Student: The target is a bacterial 4'-phosphopantetheinyl transferase, with this sequence: MTVLPSGGPPSAGSSSRTALPLLIGPTMPDPGDPAWSAWLTDAERAYAAGRRRAAEHLAARRLAKLAALRALDWPGEPPWSDLAVERPGGGRPVLRLGGGLADWCAGQGLGAPGISLTHAAGHAAALAWLAPGEQR

The starting binder is a nanobody: QVQLVESGGGLVQAGDSLRLSCAASGRTFSIQAMGWFRQAPGKERERVASIIIKFDSTDYADSVKGRFTISRDNAKRTLYLQMNTLKPEDTAVYYCAANVESLRQYWGQGTQVTVSS

Predicted complex (target, then binder):
């Protein structure tokens, strides 16, 4: 009988990537602060503007992008224009990648990281994890 | 440093239930998030369920929502995955993973779940 347990996770040849990066931060700056346009798309800001506690929705989305970049072990400045949080069909939030970031991920067999958003006690939080790319 | 050890896998028939356990040891107070991942033969690893410890906030992949439940026992430092109404497509090696304060990841060695029709 030669049943052997596999060592370690299949994609973890290096320990540089975080399996479930979690970022927590305050719900700031204020929703009207122009700084949000540097991090979030017009659609994301419009979505938040229609919600109670707009700052929570804005902060959660910024944290989601950062958590996703941590999961990817992205080596540079955040490419904010290549990241968007969307809600297809009004459902759960998902991350869409564009531009150079999408190409970089595809080159490694990776798709857009999964994300999970939440908030409590004046803070927003985002959890991310790696997802495989579409195999074609 | 954190060590994770999964158990509870096995061979079952479609419709059966299983409960997976992930025992955590070491600096477990530093764990901020945990999750279950699975990898089926010929497929890439996918997240099954996750929990943010501080907020007790759980999240599930659509394919398992309503059938699987993630939970934990702080006293035993153990993460669980209750898997009900198992299907052949749930067949995979299941891995436990944890994120700690230092942004380091830890993985268990995995436990095999096989669901026959």
């Amino acid at each position: 009988m030669t049943v052997l347990p596999s060592g370690g996770p299949p994609s973890a040849g290096s320990s540089s990537r975080t399996a479930l990066p979690l970022l927590i931060g305050p719900t700031m700056p204020d929703p009207g602060d122009p700084a949000w346009s540097a991090w979030l798309t017009d659609a994301e800001r419009a979505y938040a503007a229609g919600r109670r506690r707009a700052a929570e929705h804005l902060a959660a989305r910024r944290l989601a992008k950062l958590a996703a970049l941590r999961a990817l072990d992205w080596p540079g400045e955040p490419p904010w224009s290549d990241l968007a949080v969307e809600r297809p069909g009004g459902g759960r939030p998902v991350l869409r990648l564009g531009g150079g970031l999408a190409d970089w991920c595809a080159g490694q067999g990776l798709g857009a990281p999964g994300i999970s958003l939440t908030h409590a006690a004046g803070h927003a939080a985002a959890l991310a994890w790696l997802a495989p790319g579409e195999q074609r | 440093q954190v060590q994770l050890v999964e158990s509870g896998g096995g061979l079952v028939q479609a419709g059966d239930s299983l409960r997976l356990s992930c025992a955590a040891s070491g600096r477990t107070f530093s764990i901020q998030a945990m999750g279950w991942f699975r990898q089926a033969p010929g497929k890439e690893r996918e997240r099954v369920a996750s929990i943010i410890i501080k907020f007790d906030s759980t999240d599930y992949a659509d394919s398992v929502k309503g059938r699987f439940t993630i939970s934990r026992d702080n006293a035993k430092r153990t993460l669980y995955l209750q898997m009900n109404t198992l299907k052949p497509e749930d067949t995979a090696v299941y891995y436990c993973a944890a994120n700690v304060e230092s942004l380091r990841q830890y993985w268990g060695q995995g436990t095999q779940v096989t669901v026959s029709s």

How does it sit on the target?

Tutor: Every structure and effect on binding here is a computed estimate, plausible perhaps, but not measured. Numbering runs sequentially along each chain, not by an antibody scheme.

The binder's CDR2 lies against the target's strands: Ile52 meets target Leu22 and Leu127, Phe55 meets target Ile24, Thr118 and Ala125, and Asp59 forms a salt bridge with target Arg92. CDR3 follows the target loop from Arg17 to Leu20, hydrogen bonding to its backbone. The framework joins in, with Phe37 against target Leu20 and Trp129.

Student: Call the best design so far the reference. What does the first step, p.Ala33Asp + p.Gln105Leu, do?

Tutor: Predicted binding is greatly reduced. In the reference, Ala33 in CDR1 grazes target Leu20 and Leu127, while Gln105 in CDR3 hydrogen bonds to the backbone of target Arg17 and Ala19. The variant has no reliable placement, so its contacts are unknown. A charge beside leucines could be costly, as could losing those bonds, but this step cannot separate the mutations.

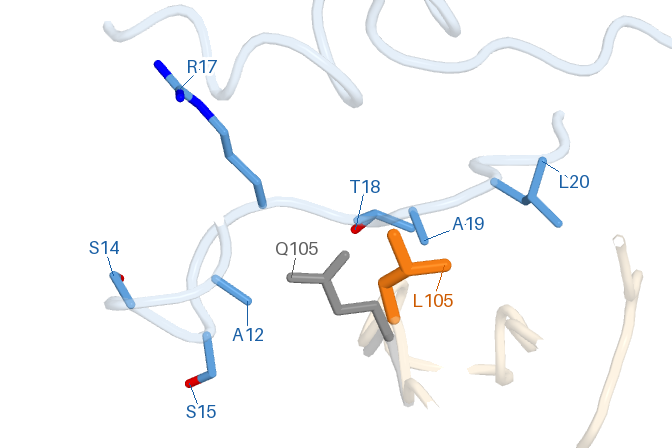
p.Gln105Leu overlaid on the reference pose, with the old side chain gray, the new one orange, and target residues including Arg17 to Leu20 blue. Only one of the repeated predictions is pictured each time, with dashes for its possible hydrogen bonds; some don't hold up in repeat predictions, and the text doesn't count them.

Student: What about p.Gln105Val alone?

Tutor: It scores above the starting design and becomes the reference. Valine gives up glutamine's hydrogen bonds and rests against target Ala19 and Leu20, which probably suit a compact nonpolar group.

The pose also shifts. Binder Trp107 gains contact with target Thr18 and a hydrogen bond to its backbone, and binder Phe55 reaches target His119. Binder Tyr60 and Leu103 lose their backbone hydrogen bonds to target Arg92 and Thr18, respectively, and binder Asn99 loses its packing against target Leu20. The benefit may reflect this whole rearrangement.

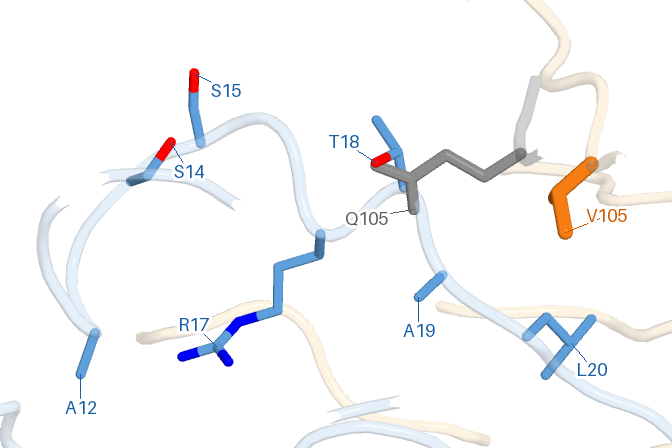
p.Gln105Val beside target Arg17, Thr18, Ala19 and Leu20.

Student: How does p.Ser57Asp + p.Leu103Tyr fare?

Tutor: Predicted binding is greatly improved, and both mutations carry forward. In CDR2, Ser57 simply touches target Thr118, whereas aspartate, a good acceptor, adds a hydrogen bond to it. In CDR3, the larger Tyr103 keeps leucine's contacts with target Pro21 and Arg70 and extends to Leu23. Binder Ile52 also picks up target Ala125. Either mutation, or both, could account for the gain.

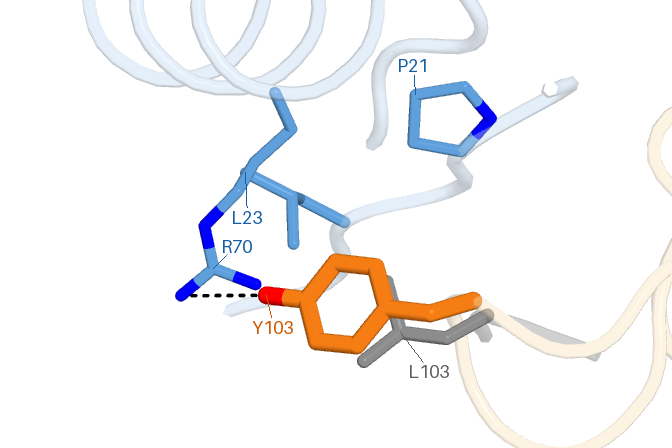
p.Leu103Tyr with target Pro21, Leu23 and Arg70.

Student: And p.Ala33Leu?

Tutor: It underperforms badly in silico, so alanine stays. Binder Ala33 only brushes target Leu22 and Leu127, which might look like room for a larger hydrophobic group. Yet the leucine variant cannot be placed with confidence. I infer that the space is too tight: a light contact need not mean an empty pocket.

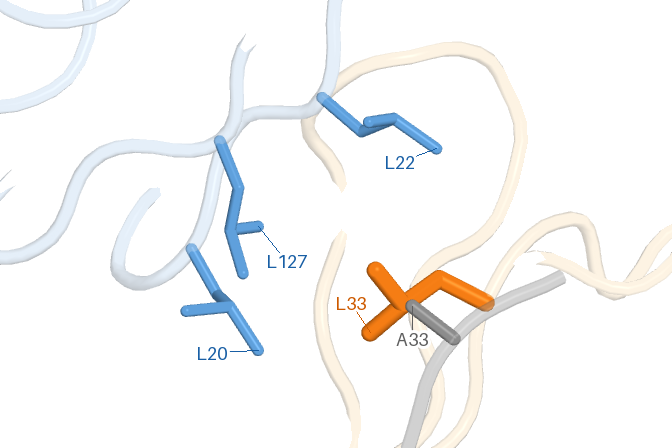
p.Ala33Leu near target Leu20, Leu22 and Leu127.

Student: What happens with p.Asp59Glu + p.Asn99Ser?

Tutor: The pair scores far below the reference and is dropped. Binder Asp59 has its salt bridge to target Arg92 and a hydrogen bond to Ser116, while Asn99 in CDR3 bonds to the backbone of target Leu20. No dependable pose emerges for the variant. Glutamate keeps the charge but is longer, and serine stays polar but is shorter, so either might misplace a bonding group.

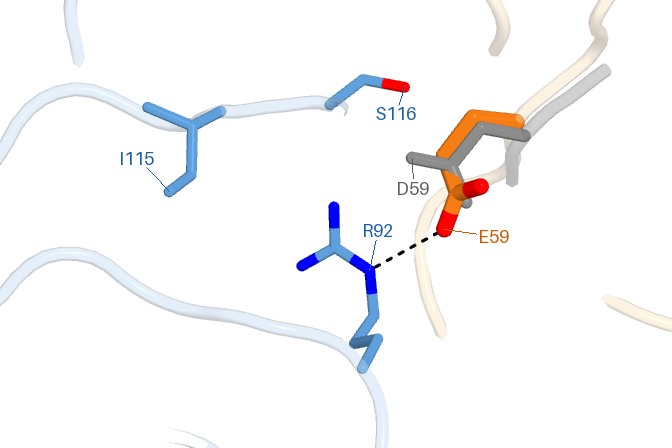
p.Asp59Glu with target Arg92, Ile115 and Ser116.

Student: What of p.Phe55Thr + p.Asp57Thr, both in CDR2?

Tutor: Predicted binding is sharply reduced, and the reference stands. The ring of binder Phe55 spreads over target Ile24, Thr118 to Ala120, and His123 to Ala125, while binder Asp57 bonds to target Thr118. The variant's pose is uncertain. Threonine probably cannot cover the ring's surface and may not reproduce aspartate's bond, though their shares of the loss are unknown.

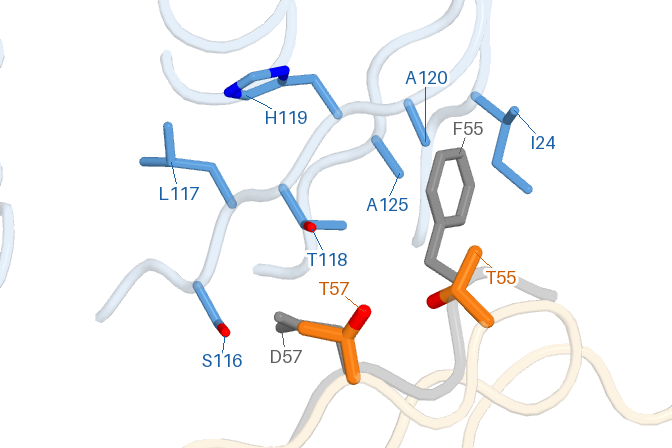
p.Phe55Thr + p.Asp57Thr overlaid on the reference pose, near target Ile24, Thr118, His119 and Ala125.

Student: How about p.Asn99Glu?

Tutor: It scores far below the reference, so Asn99 remains. Asparagine hydrogen bonds to the backbone of target Leu20, and the glutamate variant finds no convincing placement. Glutamate is longer, charged and unable to donate a hydrogen bond as an amide does, any of which might make it a poor partner for that backbone.

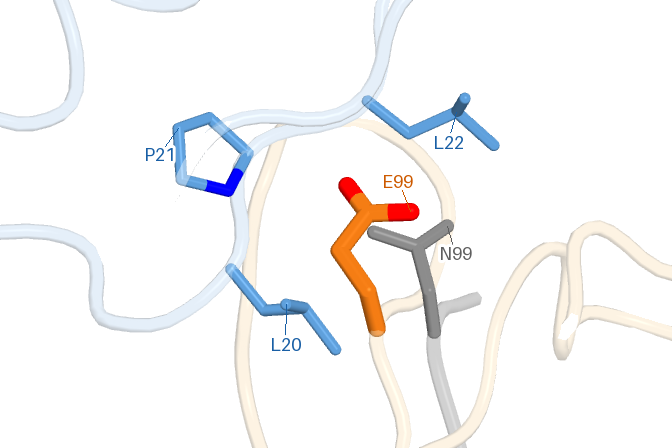
p.Asn99Glu beside target Leu20, Pro21 and Leu22.

Student: What does p.Asp59Gln + p.Tyr103Trp give?

Tutor: A large reduction in predicted binding, so neither is kept. Binder Gln59 still touches target Ser116, but loses the hydrogen bond to it and, being neutral, the salt bridge to Arg92. Binder Trp103 retains target Arg70 but loses Pro21 and Leu23 despite its larger ring. Binder Gln32 also leaves target Leu22. Both mutated sites lose contacts, so neither can take all the blame.

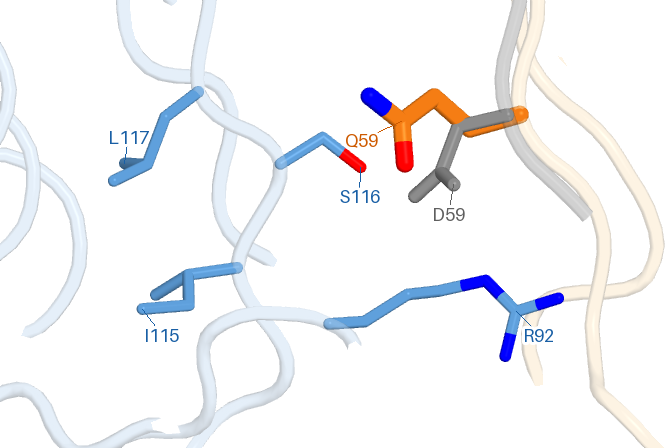
p.Asp59Gln with target Arg92, Ile115, Ser116 and Leu117.

Student: And p.Phe55Pro + p.Tyr103Lys?

Tutor: This pair heavily underperforms the reference in silico and is set aside. There is no trustworthy pose to inspect. Proline removes the ring lying over target Ile24 and its neighbours, and may distort CDR2. Lysine replaces a ring touching target Pro21, Leu23 and Arg70 with a positive charge that the arginine could repel. Both explanations are conjecture.

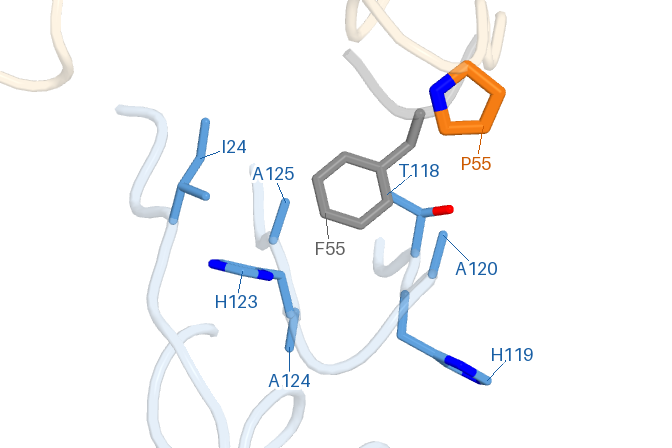
p.Phe55Pro among target Ile24, Thr118 to Ala120, and His123 to Ala125.

Student: What does p.Asp59Tyr do by itself?

Tutor: Predicted binding is greatly reduced, and aspartate stays. Its links to target Arg92 and Ser116 give way to a complex too uncertain to interpret. This single mutation shows that binder position 59 matters in the predictions, presumably because a bulky neutral ring cannot stand in for a short carboxylate.

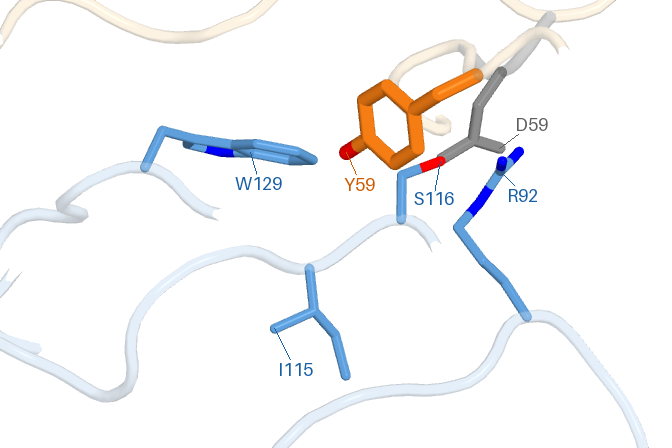
p.Asp59Tyr overlaid on the reference pose, with target Arg92, Ile115, Ser116 and Trp129.

Student: How does p.Asp57Arg + p.Tyr103Leu compare?

Tutor: It scores far below the reference and is discarded. Binder Asp57's bond to target Thr118 and binder Tyr103's reach to target Leu23 are at stake, but the new contacts cannot be read reliably. Leu103 is compatible with a bound pose in earlier designs, so I suspect the long, positive arginine more, without being able to isolate it.

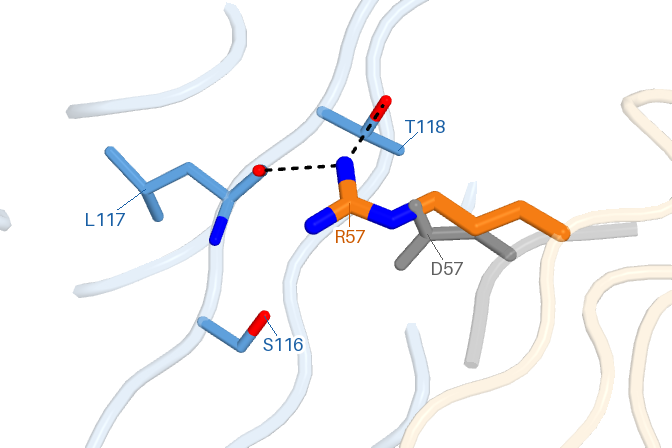
p.Asp57Arg beside target Ser116, Leu117 and Thr118.

Student: And p.Asp57Leu alone?

Tutor: It underperforms in silico by a wide margin, leaving the reference in place. Leucine is close to aspartate in shape, but its side chain cannot hydrogen bond to target Thr118, and the variant has no well-defined pose. That suggests the polar end of binder Asp57 is what counts.

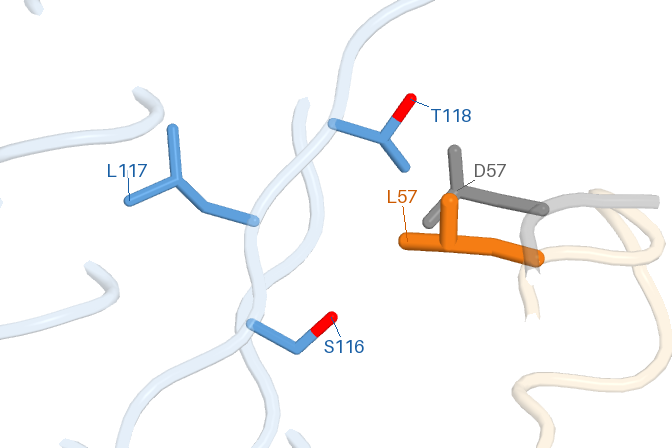
p.Asp57Leu beside target Ser116, Leu117 and Thr118.

Student: What comes of p.Gly35Val + p.Tyr103Asn?

Tutor: Predicted binding is improved, making this the new reference. Gly35 in CDR1 has no consistent target contact, whereas valine supplies a nonpolar side chain against target Leu20. Binder Asn103 trades tyrosine's contacts with target Pro21, Leu23 and Arg70 for a hydrogen bond to the backbone of target Leu22. Meanwhile, binder Ser102 loses its backbone bond to that leucine, and binder Ala33 settles against target Leu127. The added packing, the new bond or both may outweigh the losses.

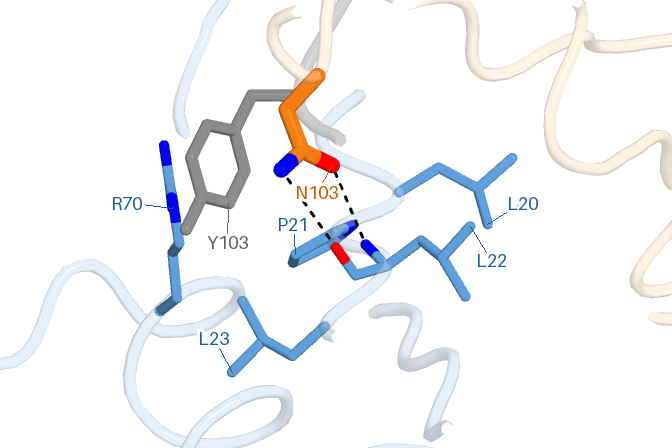
p.Tyr103Asn with target Leu20 to Leu23 and Arg70.

Student: What is the effect of p.Asp59Trp?

Tutor: It scores far below the new reference and is not retained. Tryptophan still lies against target Arg92, but the salt bridge goes, as does the hydrogen bond to target Ser116. Binder Phe37 also loses target Trp129. Binder Arg47 is no longer near the like-charged target Arg92, but any relief seems too small to compensate.

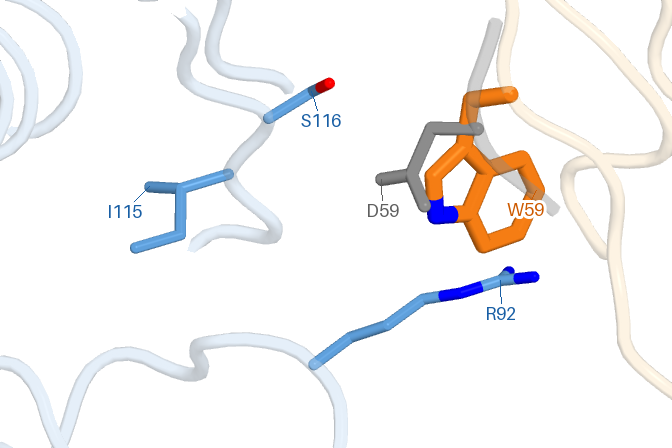
p.Asp59Trp with target Arg92, Ile115 and Ser116.

Student: And p.Phe55Leu + p.Ala97Ile?

Tutor: Predicted binding is strongly reduced, so the reference holds. Binder Leu55 keeps target Thr118, His119, Ala120 and Ala125, but misses Ile24, His123 and Ala124. In CDR3, Ile97 presses against target Leu20, which alanine only skims. Elsewhere, binder Ala33 loses target Leu127, and binder Trp107 loses its bond to the backbone of target Thr18. Less coverage at position 55 or crowding at 97 could explain it.

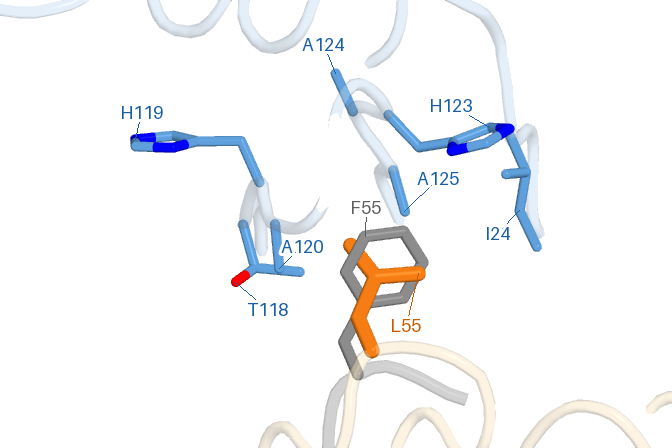
p.Phe55Leu among target Ile24, Thr118 to Ala120, and His123 to Ala125.

Student: How does p.Asp57Leu behave on the current reference?

Tutor: Again it scores far below, and Asp57 is kept. This time a pose is available: leucine touches target Thr118 without the hydrogen bond, while binder Ile52 and Phe55 lose target Ala125 and Ala124, respectively. Aspartate may therefore help seat the rest of CDR2.

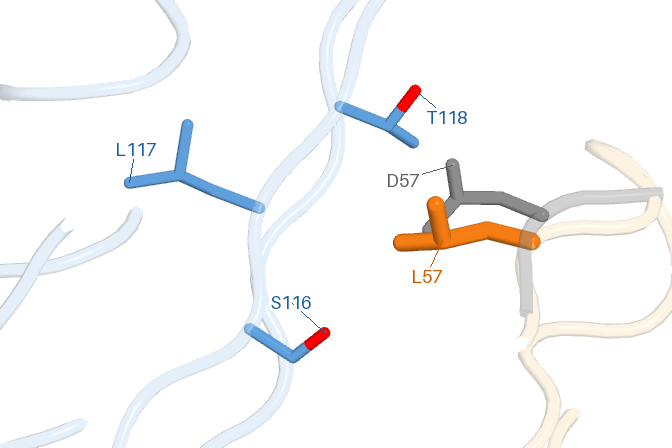
p.Asp57Leu in this background, with target Ser116, Leu117 and Thr118.

Student: Which design is best overall?

Tutor: The one carrying p.Gly35Val + p.Ser57Asp + p.Leu103Asn + p.Gln105Val relative to the start. It far outperforms the starting design in silico, and its interface is confidently predicted. Its sequence is: QVQLVESGGGLVQAGDSLRLSCAASGRTFSIQAMVWFRQAPGKERERVASIIIKFDDTDYADSVKGRFTISRDNAKRTLYLQMNTLKPEDTAVYYCAANVESNRVYWGQGTQVTVSS

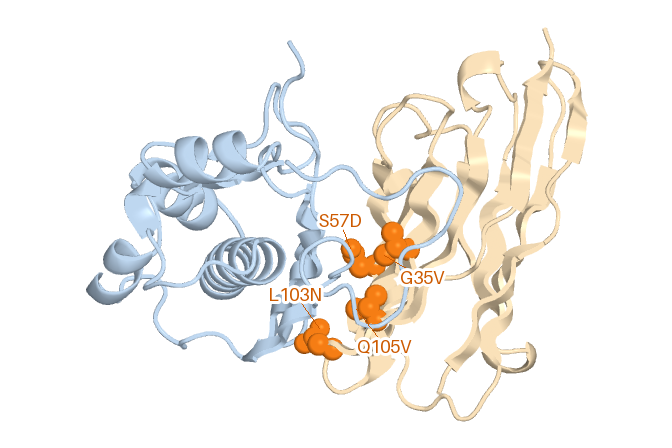
The whole final complex, with the target pale blue, the binder pale orange, and side chains that differ from the start as orange spheres.

Student: So what does this target want from a binder?

Tutor: Along the target's strands, the predictions favor a broad aromatic ring at binder position 55 and short acidic side chains at 57 and 59, with Asp57 bonding to target Thr118 and Asp59 to target Arg92 and Ser116. Single mutations support both aspartates, whereas the case for Phe55 rests on paired ones.

Around target Leu20, they favor nonpolar contact from binder Val35, Phe37 and Val105. Binder Asn99, Asn103 and Trp107 supply hydrogen bonds to the target backbone at Leu20, Leu22 and Thr18, respectively. Val35 and Asn103 are supported only as a pair.

On the binder, the predictions argue against enlarging Ala33, putting glutamate at 99, making 57 hydrophobic, or placing a bulky neutral ring at 59. They favor compact nonpolar groups where the fit is close, and short polar groups where the target offers a bonding partner.